Single mutations in a nanobody modelled against an Agrobacterium DUF6074 family protein

The target, a DUF6074 family protein from Agrobacterium (possibly one domain of it): MNSPPSECEIIVFPPSRQIGKARRLAELMIPLQIKEERKRAASYYSRQRDRFDIQMIAAGYSLERRKAELGLFEETLAIEMGRFVVKLAKQKKAEKAKQDERERVQE

The starting nanobody: QVQLQESGGGLVQAGGSLRLSCAVSGISVKDYGFYWYRQAPGKQRELVAIISMDGEIAYADSAKGRFTISRDNTKNTVYLQMDNLKPEDTAVYYCNARFALDEYWGQGTQVTVSS

Computed backbone of the complex, before any changes:
Amino acid sequence: MNSPPSECEIIVFPPSRQIGKARRLAELMIPLQIKEERKRAASYYSRQRDRFDIQMIAAGYSLERRKAELGLFEETLAIEMGRFVVKLAKQKKAEKAKQDERERVQE
Amino acid sequence: QVQLQESGGGLVQAGGSLRLSCAVSGISVKDYGFYWYRQAPGKQRELVAIISMDGEIAYADSAKGRFTISRDNTKNTVYLQMDNLKPEDTAVYYCNARFALDEYWGQGTQVTVSS
Repeated sequence: MNSPPSECEIIVFPPSRQIGKARRLAELMIPLQIKEERKRAASYYSRQRDRFDIQMIAAGYSLERRKAELGLFEETLAIEMGRFVVKLAKQKKAEKAKQDERERVQE
Repeated sequence: QVQLQESGGGLVQAGGSLRLSCAVSGISVKDYGFYWYRQAPGKQRELVAIISMDGEIAYADSAKGRFTISRDNTKNTVYLQMDNLKPEDTAVYYCNARFALDEYWGQGTQVTVSS
């Protein structure tokens, strides 16, 4: 089915459903926060929030709906940030095991 | 300290034009997203336009085709050009800057459109 682009139909996933973007944003922000580069991490978040606001305004979302969507995205972002911290801890453990094995072999 | 100062409001006949300015000090406009809101007496504040820190722009339906938001990094100023004004555009217009948890508001400028 082909619709003109200017009609009211918007085929963009709302921010609350964009788990992949939340994951990617978490992967950008967490390393910067660990390095204490908090302004750079905040910049990534602020750019994504602005892009979502622009998309939702263009789609005709009310102020109330935009706030609700961003709130749900932020909850998802918090979950993905926690998941990524766990992922980094597992990678660090695996790298330590490899290093310990190399040191044992070289004895 | 951060200051946002709106100007350019006033009384104008329907069909006329105004350009609002938001002069900014204490921050660089290139580092913030900027919003124009308006509030008519007895009504909730409503969004008019946004320009992101990356320069992406959107308008509320009530403003599309008539209003233009822009930014001049050299003058550290954000503008709202308002054309084909209608009595329904009568409101106090506010400039708002956002980055992360930082949020700043101007004092507002009155726009009055007579029929």

The site was a helical surface of the target, running from Lys39, Ala42, Ser43 and Ser46 through a charged stretch (Arg47, Arg49, Asp50, Arg51 and Asp53) to the hydrophobic Ile54 and Ile57. The nanobody's CDR3 met the first group, CDR1 and CDR2 faced the charged stretch, and CDR2 and framework Leu47 covered the isoleucines. Residues are numbered sequentially along each chain, not by an antibody scheme. All structures and changes in binding described here were computed, not measured.

1. A58Y replaced the binder's Ala58, a CDR2 residue that lay against target Ile54 and Ile57. Incorporating it was predicted to reduce affinity sharply relative to the starting design, which remained the running best. The variant could not be placed reliably on the target. Although an aromatic ring can suit a hydrophobic patch, the space here was probably too shallow for one.

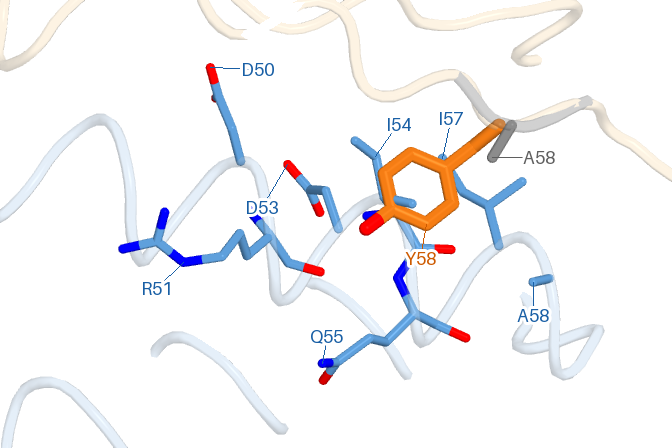
A58Y laid onto the earlier design's pose near target Ile54 and Ile57, with the old side chain in gray, the new one in orange and target residues in blue. The close-ups each come from a single predicted structure, whose polar contacts are dashed; the text counts only contacts that most of the models share.

2. S52I changed the binder's Ser52, in CDR2, which rested against target Asp50. In the model, the S52I form performed worse than the running best and was set aside. Its binding mode was uncertain. A branched hydrocarbon beside a carboxylate may have crowded the acid and screened it from water without offering a hydrogen bond in return.

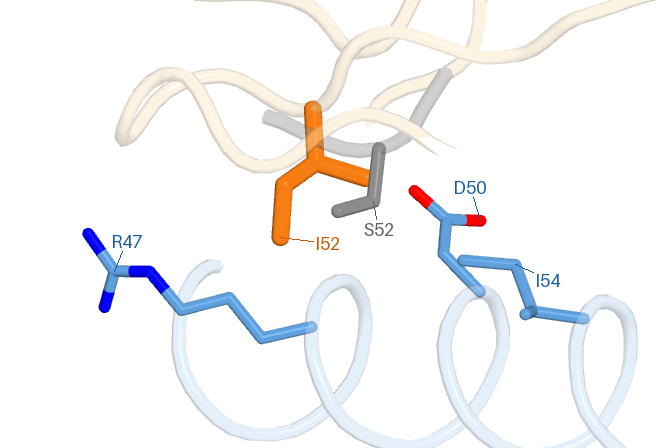
S52I with target Arg47, Asp50 and Ile54.

3. A100E altered the binder's Ala100, in CDR3, whose backbone hydrogen-bonded to target Ser46 and Arg49. The model suggested that the mutation severely hindered recognition of the target, and it was dropped. No dependable complex emerged. Glutamate could in principle have paired with the arginine, but backbone hydrogen bonds require a close approach, which the longer, charged side chain may have prevented.

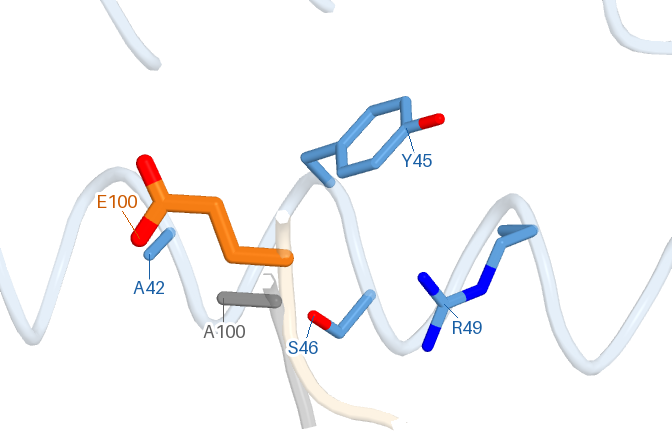
A100E with target Ala42, Tyr45, Ser46 and Arg49.

4. R98D reversed the charge of the binder's Arg98, a CDR3 residue lying near the likewise positive Arg49 of the target. With this mutation, the nanobody was expected to bind much less strongly, so the arginine stayed. The model found no convincing arrangement of the two proteins. Turning an apparent repulsion into a possible attraction was evidently not enough, and the starting contacts did not explain the loss.

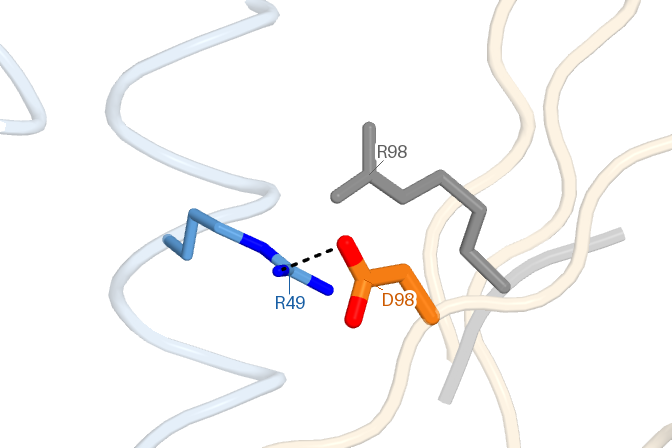
R98D with target Arg49.

5. M53E put an acid in place of the binder's Met53, which packed from CDR2 against target Arg47. Given M53E, the model expected greatly diminished binding, and the running best was unchanged. The variant had no well-defined pose. Methionine can lie along the aliphatic part of an arginine, and glutamate may have sacrificed that fit while bringing negative charge close to target Asp50.

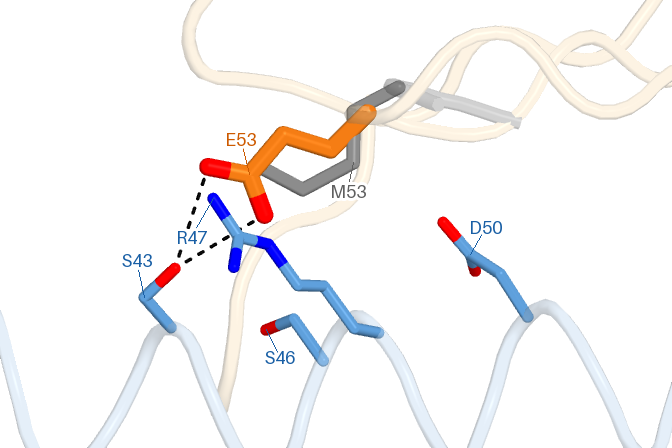
M53E with target Ser43, Ser46, Arg47 and Asp50.

6. S52N returned to the binder's Ser52, next to target Asp50. Applied to the running best, it was predicted to be roughly neutral for binding, and it was not adopted. Asn52 kept the contact with Asp50 and also reached target Ile54. Elsewhere, binder Tyr35 gained a hydrogen bond to Asp50, while binder Glu56 lost its packing on Ile54. A compact polar amide seemed acceptable where isoleucine had not been, with the gains and the loss perhaps cancelling.

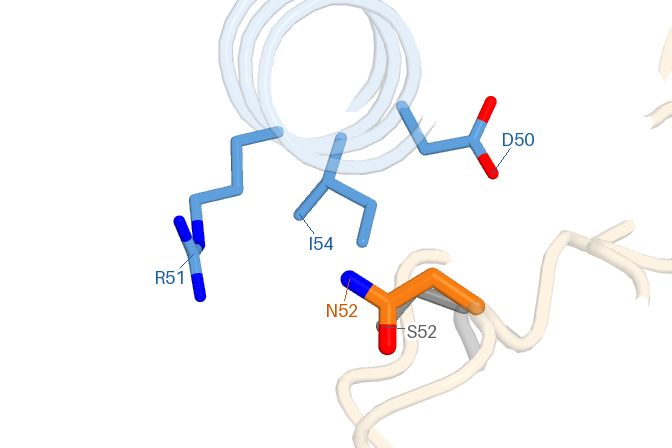
S52N with target Asp50, Arg51 and Ile54.

7. R98G removed the side chain of the binder's Arg98, and with it the positive charge near target Arg49. Incorporating it was predicted to lower affinity steeply, and it was discarded. Again the placement on the target was unreliable. Since both reversing and removing the charge fared badly, the arginine may have served a purpose that outweighed any repulsion, such as shaping CDR3 or complementing the nearby target Asp50.

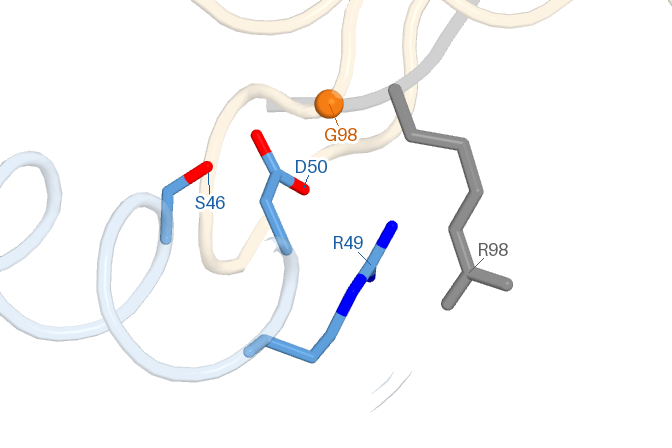
R98G with target Ser46, Arg49 and Asp50.

8. Y59I replaced the binder's Tyr59, a CDR2 residue that only grazed target Ile57. Against the target, the Y59I form was computed to perform better than the running best, and it took over that role. Ile59 was just as peripheral, but the binder's framework Tyr37 now packed against target Leu63. The benefit was therefore probably indirect, perhaps a small change in seating that extended the hydrophobic contact.

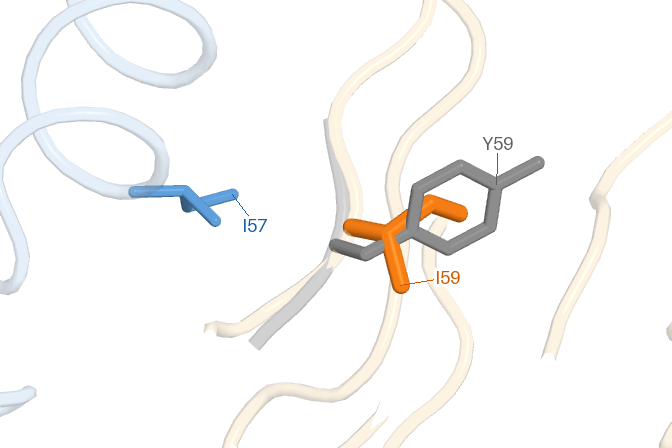
Y59I with target Ile57.

9. Y35K changed the binder's Tyr35, in CDR1, which in the running best hydrogen-bonded to target Asp50 and Asp53 and also lay against Asp53. The model suggested that Y35K strongly impaired recognition, and the tyrosine was retained. No trustworthy pose was obtained. Lysine matched the two acids in charge, but its flexible chain presumably could not reproduce a rigid ring that both packed and held a hydrogen-bond donor in place.

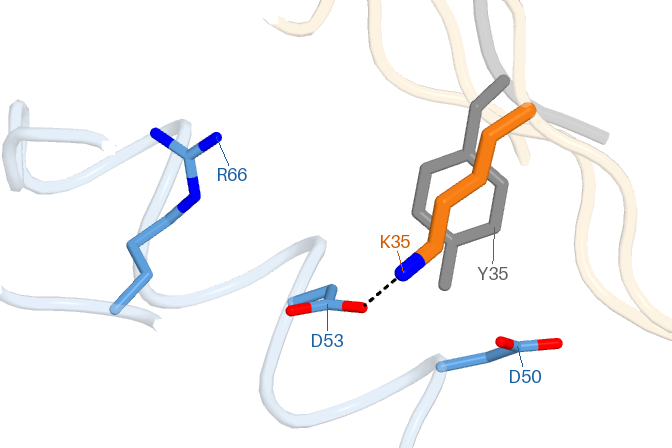
Y35K with target Asp50, Asp53 and Arg66.

10. I57T mutated the binder's own Ile57, in CDR2, which made only glancing contact with target Ile54. So modified, the nanobody was predicted to bind more strongly, and the variant, now carrying I57T+Y59I, became the running best. Thr57 remained marginal to the interface. Packing on target Ile57 shifted, with binder Ala60 gaining it and binder Ile50 and Ala58 losing it. This exchange did not clearly account for the improvement, although a smaller, more polar residue may have let the strand settle differently.

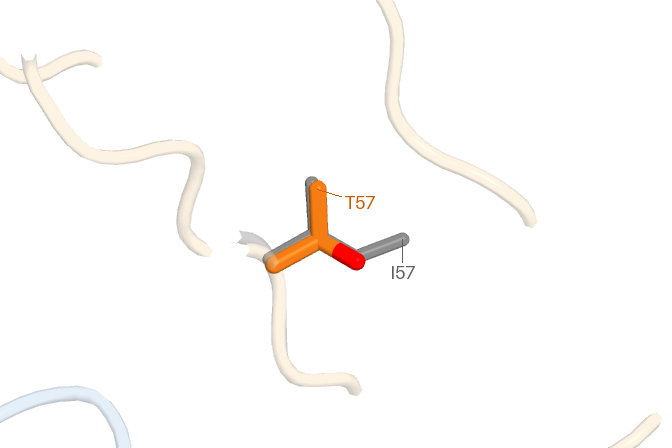
I57T, with no target residue close enough to be drawn.

11. D54W replaced the binder's Asp54, a CDR2 residue that formed a salt bridge with target Arg47. Given this mutation, the model expected far poorer binding, and it was not kept. The complex could not be modelled with confidence. Tryptophan can stack against arginine, but here it removed a negative charge beside target Arg47 and Arg51 and added considerable bulk, either of which could have been responsible.

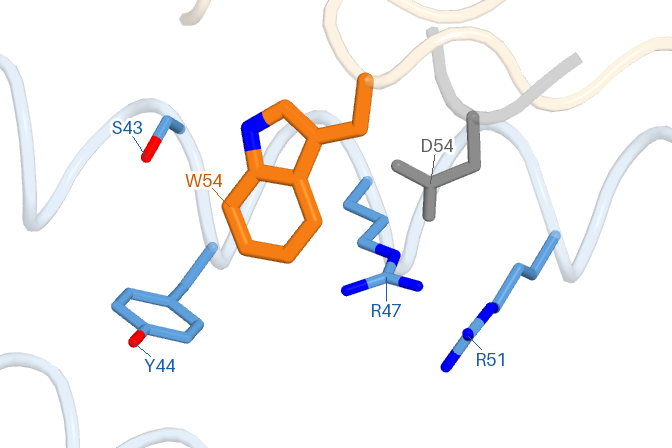
D54W with target Ser43, Tyr44, Arg47 and Arg51.

12. Y35D placed an acid at the binder's Tyr35, the hydrogen-bond partner of target Asp50 and Asp53. It was predicted to be highly detrimental to binding, and the running best stood. Asp35 made no persistent contact with the target, and binder Ile50 took over from Ala60 in packing on target Ile57. Aspartate was probably too short to replace the ring, and its charge would have opposed both target acids.

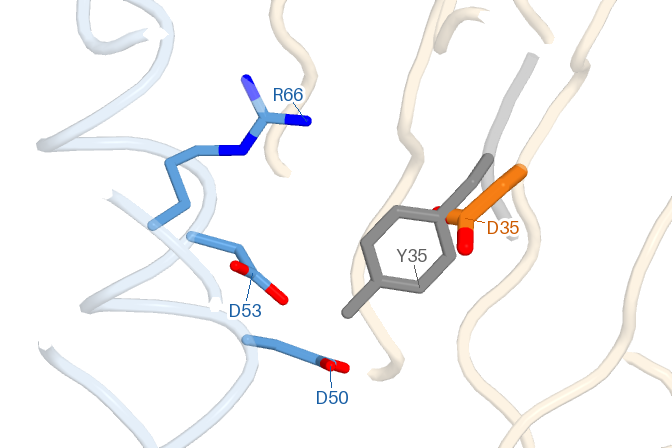
Y35D with target Asp50, Asp53 and Arg66.

13. F99T changed the binder's Phe99, in CDR3, which spread across target Lys39, Ala42, Ser43 and Ser46. Incorporating it was predicted to cut affinity heavily, so it was rejected. The variant lacked a credible pose. The small alanine and serine side chains leave an open patch on the helix that a flat ring can cover, and threonine was likely too small to do so.

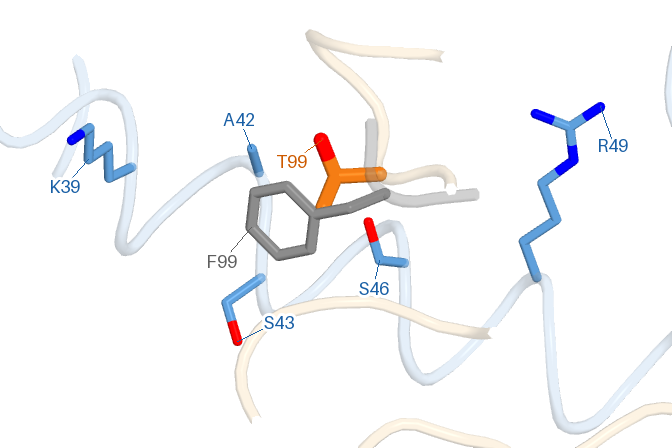
F99T with target Lys39, Ala42, Ser43, Ser46 and Arg49.

14. Y35T substituted a shorter hydroxyl-bearing residue for the binder's Tyr35, opposite target Asp50 and Asp53. The Y35T form performed worse than the running best in the model and was not carried forward. Thr35 held no lasting contact with the target. Binder Arg98 gained a salt bridge to target Asp50, and binder Ile50 and Ala58 replaced Ala60 against target Ile57. However, binder Tyr37 left target Leu63, and the backbone of binder Met53 lost a hydrogen bond to Asp50. Together with the lysine and aspartate variants, this suggested that tyrosine's reach and rigidity mattered as well as its hydroxyl.

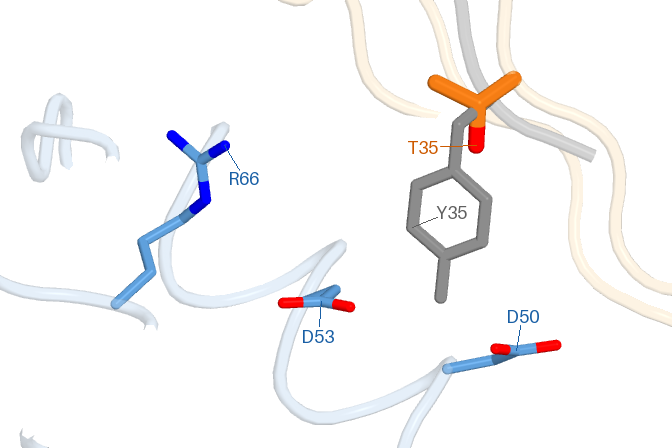
Y35T with target Asp50, Asp53 and Arg66.

15. A58G removed the methyl group of the binder's Ala58, which in the running best packed against target Ile54. The model suggested that this enhanced recognition, and the variant became the running best. Gly58 only brushed target Ile54 and Ile57, but binder Ile50 regained its packing on Ile57, and binder Asp54 came to lie against target Arg47. Removing bulk may have allowed CDR2 to sit closer to the helix, consistent with the poor result for tyrosine at this position.

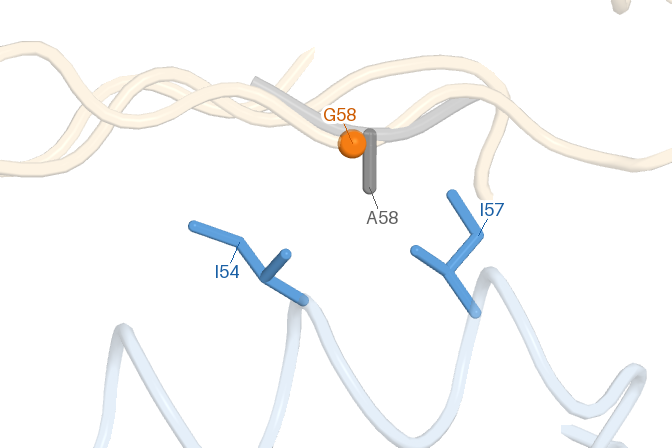
A58G with target Ile54 and Ile57.

16. S52H introduced an imidazole ring at the binder's Ser52, still in contact with target Asp50. With this change, the nanobody was expected to bind far less strongly, and the serine was kept. No reliable pose resulted. Histidine can donate a hydrogen bond to aspartate, so size was the likelier problem: the position accommodated serine and asparagine, but apparently neither a ring nor a branched hydrophobe.

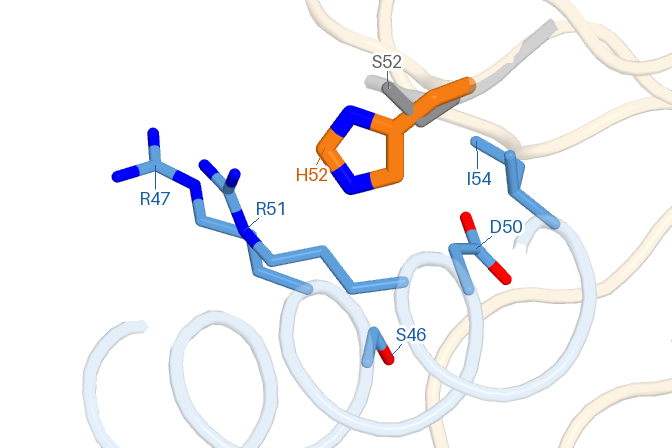
S52H with target Ser46, Arg47, Asp50, Arg51 and Ile54.

The best design overall was variant 15, carrying I57T+A58G+Y59I. It was predicted to bind far better than the starting nanobody, and its interface was modelled with confidence.

Its sequence: QVQLQESGGGLVQAGGSLRLSCAVSGISVKDYGFYWYRQAPGKQRELVAIISMDGETGIADSAKGRFTISRDNTKNTVYLQMDNLKPEDTAVYYCNARFALDEYWGQGTQVTVSS

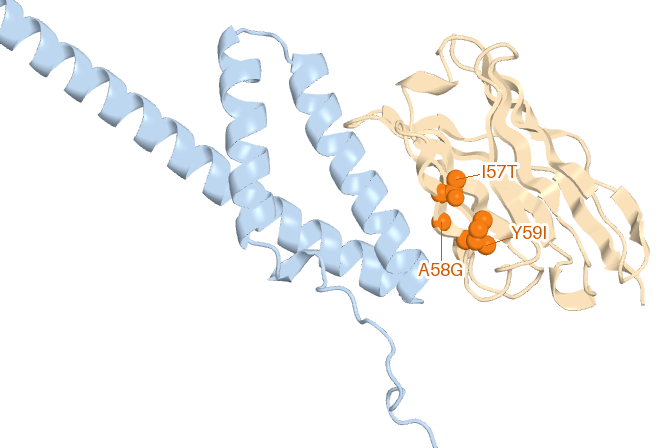
The whole final complex, with the target in pale blue, the binder in pale orange and the side chains that differ from the start as orange spheres.

Against this target, the predictions favored keeping the binder's central contacts: Tyr35 reaching target Asp50 and Asp53, the Phe99 ring covering Ala42, Ser43 and Ser46, and a small Ala100 whose backbone bonded to Ser46 and Arg49. In CDR2 they favored a compact polar residue at 52, methionine at 53 against target Arg47, and an acid at 54 beside Arg47 and Arg51. Binder Arg98 was preferred despite lying near target Arg49 and Arg66. At the hydrophobic end, binder Tyr37, Leu47, Ile50 and Ala60 covered target Ile54, Ile57 and Leu63, although none of these binder positions was mutated. The predicted gains all came from smaller side chains at binder positions 57 to 59, at the margin of the interface. The predictions disfavored rings at 52, 54 and 58, shorter side chains at 35 and 99, and new charges that matched a neighboring target residue at the expense of an existing close fit.